The target is a transcriptional regulator from Streptomyces, possibly just one domain of it.

Target sequence: MPEAHETSVPHGVGVMMVPPWREGLVVAVLPDVYRDIVEIISDAPGPMQAKQIVPRIGLPTTTGKIEGTRGKLKRLVERGWLDEDTPGQFTLARQGPGRDRANSQ

Starting nanobody, numbered sequentially along the chain: QVQLQESGGGLEQPGGSLRLSCATSGVSFFPNGMGWYRQAPGKQRELVATFRHSVKIEYADFVEGRFTISRDNAKNTVYLQMNGLRPEDTAVYYCHARALLGSGDSYVEYWGQGTQVTVSS

The two are predicted to dock like this:
Amino acid sequence: MPEAHETSVPHGVGVMMVPPWREGLVVAVLPDVYRDIVEIISDAPGPMQAKQIVPRIGLPTTTGKIEGTRGKLKRLVERGWLDEDTPGQFTLARQGPGRDRANSQ
Amino acid sequence: QVQLQESGGGLEQPGGSLRLSCATSGVSFFPNGMGWYRQAPGKQRELVATFRHSVKIEYADFVEGRFTISRDNAKNTVYLQMNGLRPEDTAVYYCHARALLGSGDSYVEYWGQGTQVTVSS
Repeated sequence: MPEAHETSVPHGVGVMMVPPWREGLVVAVLPDVYRDIVEIISDAPGPMQAKQIVPRIGLPTTTGKIEGTRGKLKRLVERGWLDEDTPGQFTLARQGPGRDRANSQ
Repeated sequence: QVQLQESGGGLEQPGGSLRLSCATSGVSFFPNGMGWYRQAPGKQRELVATFRHSVKIEYADFVEGRFTISRDNAKNTVYLQMNGLRPEDTAVYYCHARALLGSGDSYVEYWGQGTQVTVSS
């Protein structure tokens, strides 16, 4: 990770910050793991589950890794980057990054 | 314990070809990012080509279709086929891997020792 270039980054924060989606934000603002998850889902032909994402981010498909990944997915839903229209199945948020024509059907 | 071993560098003429290989050991699954960077004397290390998300490929603009990255998942090995070599491709080429180990919350980056590619005029 790059060191602080302008001002110090928040010290002591052990939680990666996922900004709420808003118009104009690009995936590059997300922390690396969250960005990878959003990009993987963006490239997918349909909804994805946590167990399908786990190997794509280089993790073994174990219960603990699936649960950890699901937690990240739910945070992305909470922050407006993803939708979970069907439990356990995630897509780009239609009121967020999925508004472009690539995800409109 | 994680090790990256490059091979295949050497001296070539302009327009020539080389194939670089990078094998990993010490991990039980393919890293989610693996590829190649290069560094010429006095310059910063720069991306050449990499796999992202275990399947997606990214090339630097200067590659201009001359290099092709590929992999053998069974061997955790990544290759860089370099065609149309130019003198400005002269650099040390480093294998790079990015993986989520341990807790799975932060990436860990691994670098090889590098292999020299020299393109003479």

All structures and binding outcomes here are in silico predictions from a model's assessment of the interface, not measurements.

## Mutant 1: L100Y

The edit L100Y, in CDR3, makes the nanobody more likely to bind, by the model. Leu100 offers only nonpolar contact with the target's Val33, Ile57 and Leu59. Tyrosine lies against target Asp32, Val33, Asp36 and Ile57, and hydrogen-bonds to Asp36 and the backbone of Asp32 and Val33. A ring with a polar tip seems to suit this partly greasy, partly acidic patch. Although the pose shifts and the binder's Arg98 and Tyr107 lose their bonds to Asp36, this becomes the running best.

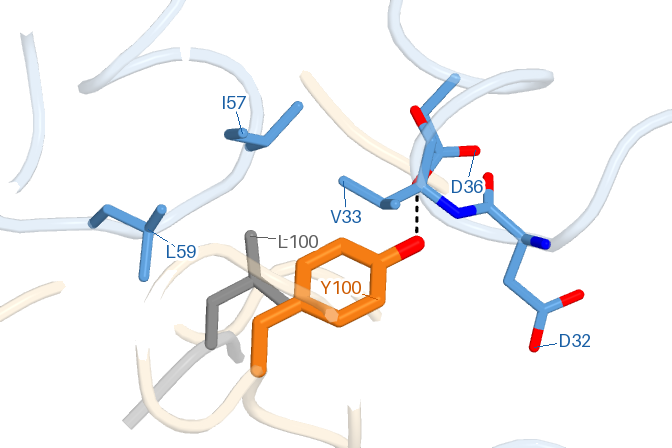
L100Y beside target Asp32, Val33, Asp36, Ile57 and Leu59, with the old side chain gray, the new one orange and target residues blue. Each close-up shows one of several predicted models, with close polar atoms joined by dashes; the text counts only contacts that most of the models share.

## Mutant 2: G104F and D105L

For G104F with D105L, both in CDR3, the predicted effect is strongly negative. Before the edits, Gly104 grazes the target's Val33 and Lys72, and Asp105 forms a salt bridge with Lys72. Afterward the model cannot place the binder reliably, so there are no new contacts to read. Lost charge pairing or a bulky ring replacing flexible glycine could be responsible. Neither edit is kept.

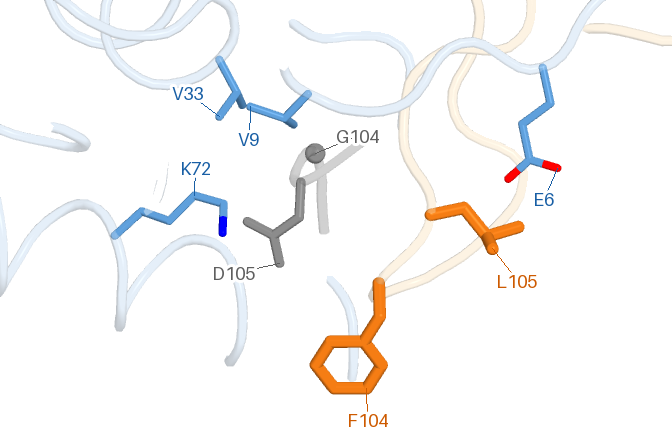
G104F and D105L laid onto the earlier design's pose, with target Glu6, Val9, Val33 and Lys72.

## Mutant 3: F29V and N32S

With F29V and N32S in CDR1, the model finds binding more likely. Phe29 only brushes the target's Gly58, and valine makes no consistent contact here. Ser32 keeps the asparagine's contact with target Ile57 but gives up its hydrogen bond to Asp36. These losses do not explain the gain, and neither edit can be credited alone. Both join the running best.

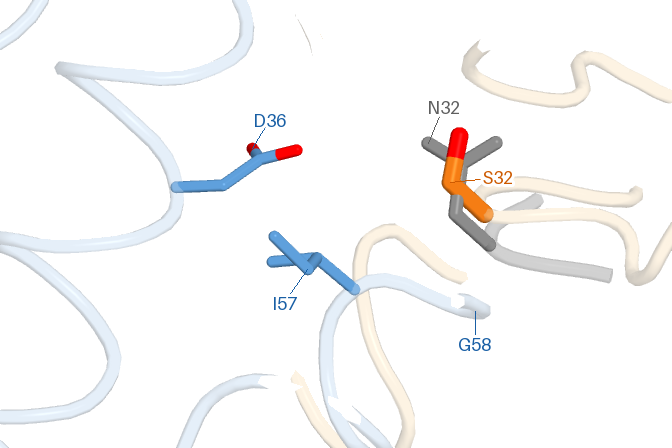
N32S with target Asp36, Ile57 and Gly58.

## Mutant 4: G33Y

G33Y, in CDR1, has a neutral predicted effect. Glycine has no lasting contact with the target, whereas tyrosine rests against its Asp36 and hydrogen-bonds to it. Other contacts appear too, including binder Val55 against target Arg56. Extra contacts do not guarantee a better prediction, and the running best is unchanged.

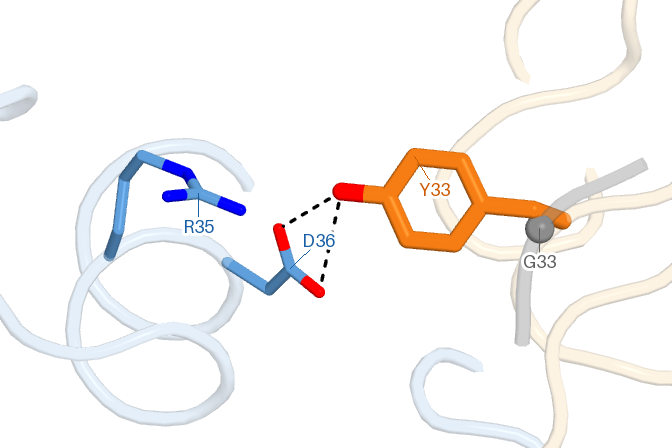
G33Y with target Arg35 and Asp36.

## Mutant 5: H53Y and Y100L

Combining H53Y in CDR2 with the reversion Y100L leaves the binder less likely to bind, by the model. Tyr53 reproduces the histidine's contacts, lying against the target's Asp36, Glu39 and Ile40 and bonding to Glu39. Leu100 returns to target Val33, Ile57 and Leu59 without tyrosine's hydrogen bonds, and the pose moves. Mutant 1 makes the reversion the likelier cause, though H53Y may contribute. Both are dropped.

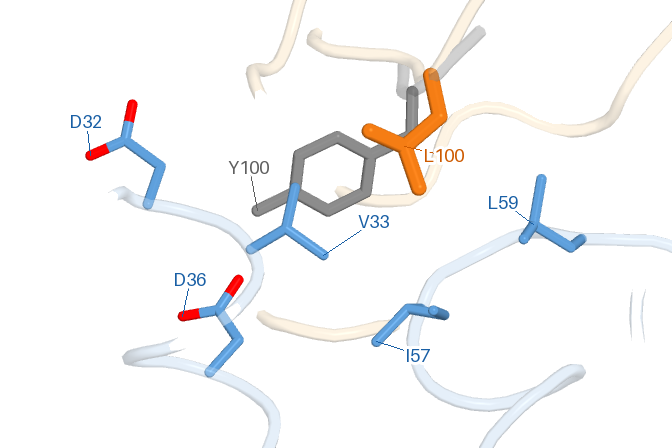
Y100L with target Asp32, Val33, Asp36, Ile57 and Leu59.

## Mutant 6: Y107L

The predicted effect of Y107L, in CDR3, is positive. In the running best, Tyr107 touches the target's His11; leucine sits against Asp32 instead. As the pose adjusts, binder His53 gains a hydrogen bond to target Asp36 and a backbone bond to Arg56. Binder Arg52 also escapes the like charge of target Arg35, although binder Arg98 loses a salt bridge to Asp32. The benefit may come from how the whole nanobody settles, more than from leucine's own contact. Y107L is carried forward.

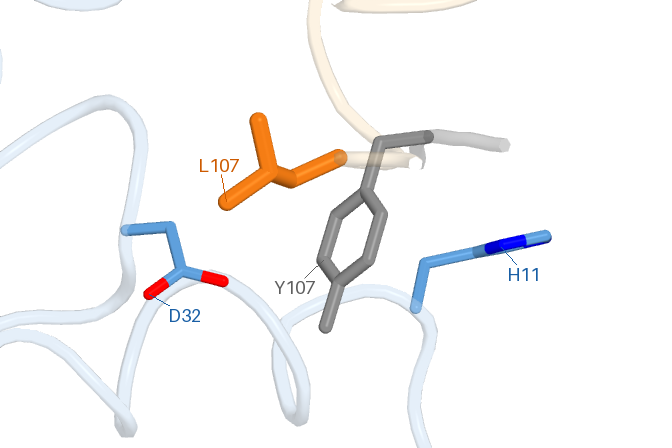
Y107L with target His11 and Asp32.

## Mutant 7: G33Y

Made on the new running best, G33Y leaves binding about as likely as before, by the model. Tyrosine again touches and hydrogen-bonds to the target's Asp36, which glycine cannot reach. The binder's Ser32 and Ser54 gain bonds to the target backbone, but its Arg98 loses a salt bridge to Asp36. These changes may cancel out, and the edit is not retained.

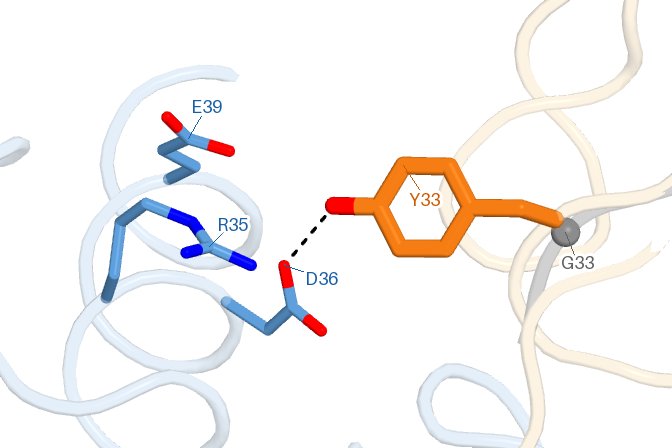
G33Y with target Arg35, Asp36 and Glu39.

## Mutant 8: G33Y and A99T

When G33Y comes with A99T in CDR3, the predicted effect is positive. Neither original residue holds a stable contact. Tyr33 now engages the target's Asp36 as it did on its own, while Thr99 uses a hydroxyl that alanine lacks to bond to the backbone of target Ile57. Binder His53 loses its bond to Glu39, and binder Arg98 its bridge to Asp36. Since G33Y alone is neutral, threonine appears to make the difference, though it may need the tyrosine. Both enter the running best.

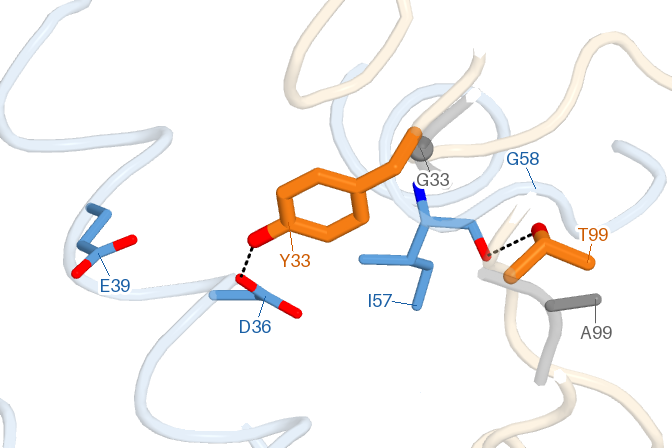
G33Y and A99T with target Asp36, Glu39, Ile57 and Gly58.

## Mutant 9: F30Y and H53Y

F30Y in CDR1 plus H53Y in CDR2 gives a mutant far less likely to bind, by the model. Either ring at position 30 just skims the target's Pro55 and Gly58. Tyr53 retains the histidine's contacts with target Asp36, Glu39 and Ile40, and even adds a bond to Glu39. However, the pose shifts, and the binder's Tyr33 and Leu107 no longer lie snugly against Asp36 and Asp32, respectively. The larger ring at 53 may displace the binder, but F30Y cannot be excluded. The pair is discarded.

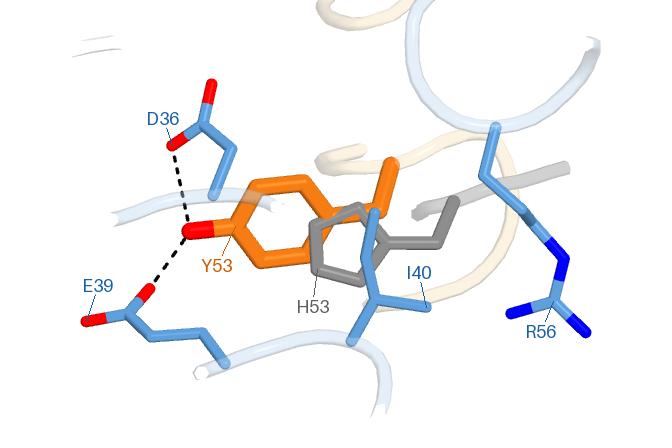
H53Y with target Asp36, Glu39, Ile40 and Arg56.

## Mutant 10: R52H

R52H, in CDR2, makes no real difference to predicted binding. Arginine forms a salt bridge with the target's Glu39, while the shorter, mostly uncharged histidine finds no regular partner. Meanwhile binder Tyr100 reaches target Leu59, and binder Asp105 gains contact and a backbone bond with Val33. The bridge seems dispensable, or its loss is offset. Arg52 stays in the running best.

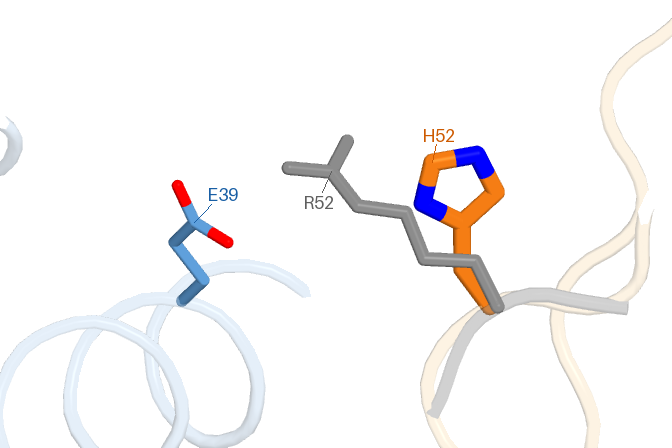
R52H with target Glu39.

## Mutant 11: L101D

For L101D, in CDR3, the predicted effect is neutral. Leucine and aspartate both make only glancing contact with the target's Leu59, and binder Ser103 loses its backbone bond to target Lys72. Tolerance of such different side chains suggests that position 101 is peripheral. The edit is not adopted.

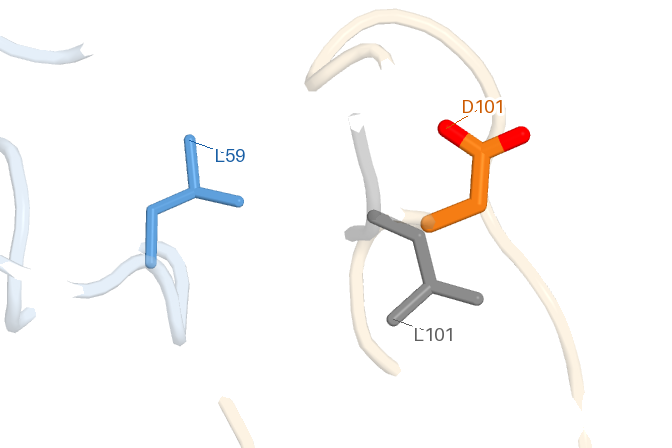
L101D with target Leu59.

## Mutant 12: L101D and G104S

Together, L101D and G104S in CDR3 make binding more likely, by the model. Asp101 still only grazes the target's Leu59, and Ser104 loses glycine's faint contacts with target Val33, Leu59 and Lys72. Binder Tyr100 gains Leu59 and binder Asp105 gains Val33, but those contacts also appear in the neutral mutant 10, so they are not a sufficient explanation. Because L101D alone is neutral, serine probably matters, perhaps by restricting the loop's shape. This is the new running best.

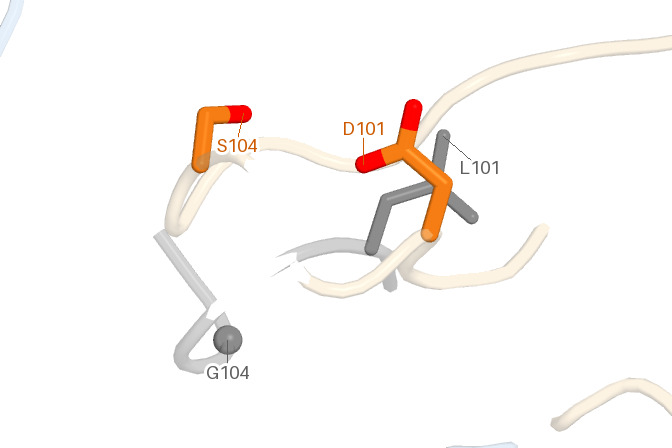
G104S and L101D, with the old binder laid onto the new pose and no target residue close enough to draw.

## Mutant 13: Y100N

Y100N has a negative predicted effect. Tyr100 spans the target's Asp32, Val33, Asp36, Ile57 and Leu59, whereas asparagine touches only Gly58 and Leu59 and makes none of tyrosine's hydrogen bonds. Binder Tyr33 also lets go of Asp36, which pairs with binder Arg98 instead. Polarity without the ring's length and surface seems insufficient, so Tyr100 remains.

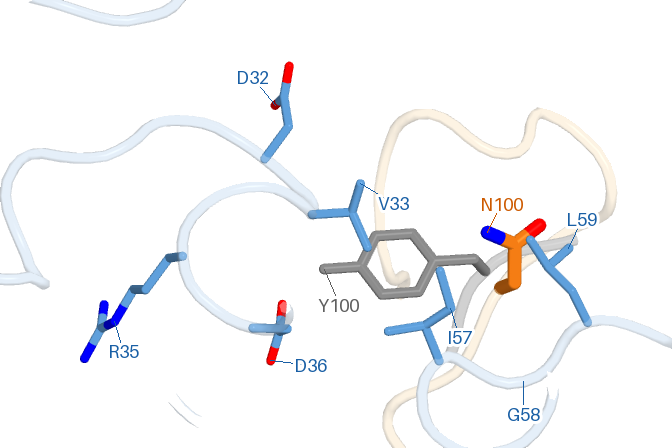
Y100N with target Asp32, Val33, Arg35, Asp36, Ile57, Gly58 and Leu59.

## Mutant 14: Y100L and L107Y

Restoring two starting residues with Y100L and L107Y makes the nanobody much less likely to bind, by the model. Leu100 retains only the target's Ile57 and Leu59. Tyr107 covers target Asp32, Val33 and Asp36 and bonds to Asp36, but lacks Leu107's backbone bond to Asp32. Binder Asp105 also loses its hold on Val33. A tyrosine arriving from position 107 apparently cannot replace the one at 100, and the running best stands.

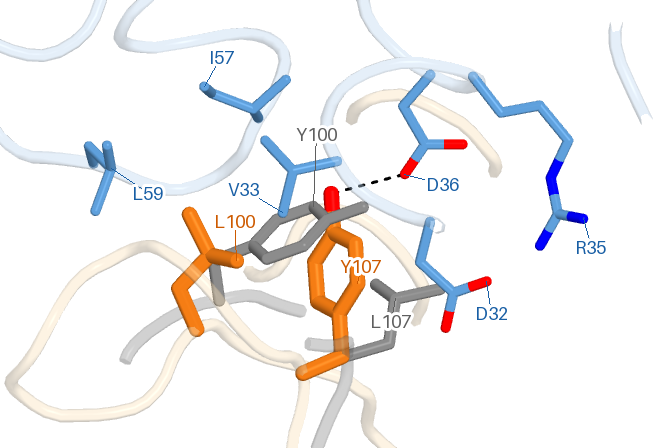
Y100L and L107Y with target Asp32, Val33, Arg35, Asp36, Ile57 and Leu59.

## Mutant 15: V29S and H53R

The predicted effect of V29S in CDR1 with H53R in CDR2 is negative. In the running best, Val29 now lies along the target's Gly58, Leu59 and Pro60; serine loses Pro60. Arg53 keeps the histidine's neighbors and turns its hydrogen bond with target Asp36 into a salt bridge, while binder Arg52 loses its bridge to Glu39. Reduced nonpolar contact or two adjacent arginines could be the cost, but the edits are not separated. Neither is kept.

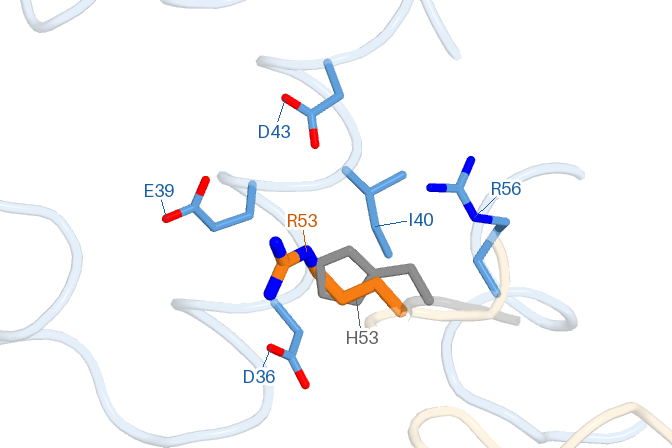
H53R with target Asp36, Glu39, Ile40, Asp43 and Arg56.

## Mutant 16: Y100L

On its own, Y100L leaves the binder far less likely to bind, by the model. Leucine keeps the nonpolar contacts with target Val33, Ile57 and Leu59 but loses those with Asp32 and Asp36, along with all of tyrosine's hydrogen bonds. The binder's Tyr33 and His53 also lose their bonds to Asp36, despite a returning salt bridge from its Arg98. This suggests that Tyr100 helps position its neighbors, and it stays.

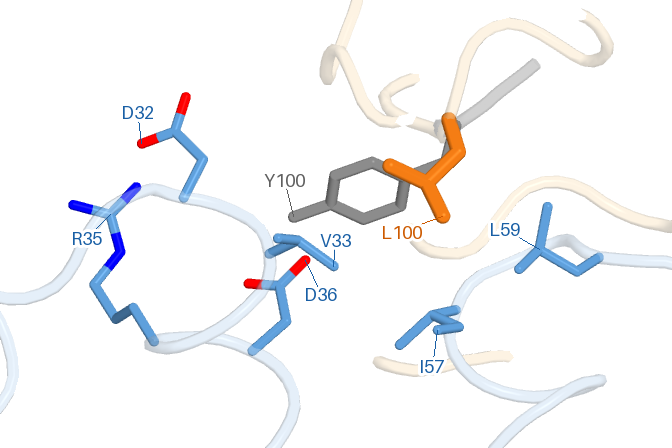
Y100L with target Asp32, Val33, Arg35, Asp36, Ile57 and Leu59.

## Mutant 17: G102Q and L107T

G102Q with L107T, both in CDR3, has a strongly negative predicted effect. Glutamine turns glycine's light touch on the target's Leu59 and Lys65 into fuller contact and adds Gly68. Thr107 stays against target Asp32, bonding through its side chain where leucine used its backbone. Farther away, binder Tyr33 loses Asp36 and binder Ser32 loses its bond to the backbone of target Arg56. Either edit might reshape CDR3 at CDR1's expense. Both are set aside.

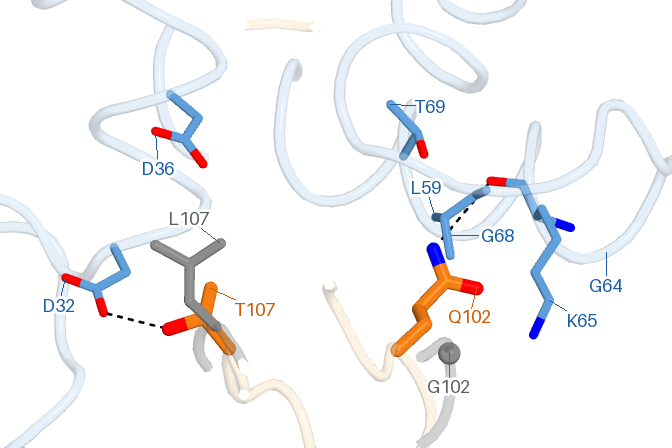
G102Q and L107T with target Asp32, Asp36, Leu59, Gly64, Lys65, Gly68 and Thr69.

## Mutant 18: Y100W and L107Y

With Y100W and L107Y, the model finds binding much less likely. Tryptophan contacts the target's Val33, Ile57, Leu59 and Lys72, but makes none of Tyr100's hydrogen bonds. Tyr107 occupies the patch at target Asp32, Val33 and Asp36, without Leu107's backbone bond. A larger ring does not appear to substitute for the hydroxyl, although L107Y may account for some or all of the drop. The running best is unchanged.

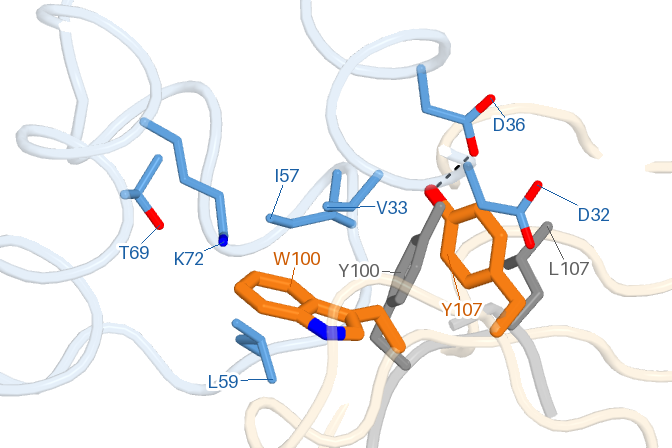
Y100W and L107Y with target Asp32, Val33, Asp36, Ile57, Leu59, Thr69 and Lys72.

## What the predictions favor

The best design overall is mutant 12, carrying F29V, N32S, G33Y, A99T, L100Y, L101D, G104S and Y107L. It is far more likely to bind than the starting nanobody, by the model, and its interface is confidently predicted.

Final sequence: QVQLQESGGGLEQPGGSLRLSCATSGVSVFPSYMGWYRQAPGKQRELVATFRHSVKIEYADFVEGRFTISRDNAKNTVYLQMNGLRPEDTAVYYCHARTYDGSSDSLVEYWGQGTQVTVSS

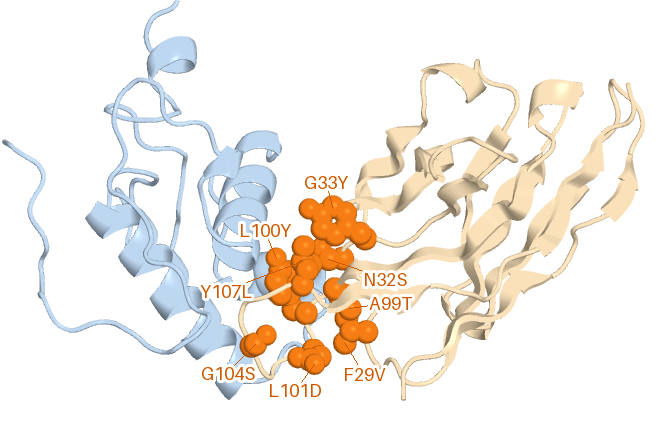
The whole final complex, with the target pale blue, the binder pale orange and side chains that differ from the start as orange spheres.

The predictions most clearly favor tyrosine at binder position 100, where it covers the target's Val33, Ile57 and Leu59 and hydrogen-bonds to Asp36 and the nearby helix backbone. Binder His53 and Tyr33 add bonds to Asp36, although Tyr33 brings no gain alone. At binder position 107, leucine beside target Asp32 is preferred to tyrosine.

Around this core, the favored design places binder Val29 on the target's Gly58 to Pro60 loop and uses small hydroxyl side chains, Ser32 and Ser54, to bond to the target backbone. Binder Lys56 pairs with target Asp43, and binder Asp105 with target Lys72. The binder's Thr99 and Ser104 are favored only as parts of paired edits, with no steady contact in the final model, while its positions 52 and 101 tolerate the substitutions tried.

The predictions argue against leucine or asparagine at binder position 100. With less certainty, because these edits come in pairs, they also disfavor tryptophan there, larger residues at 53, bulky hydrophobic residues at 104 and 105, and glutamine at 102 with threonine at 107. Added contacts are a poor guide when they come at the expense of the hydrogen bonds around the target's Asp36.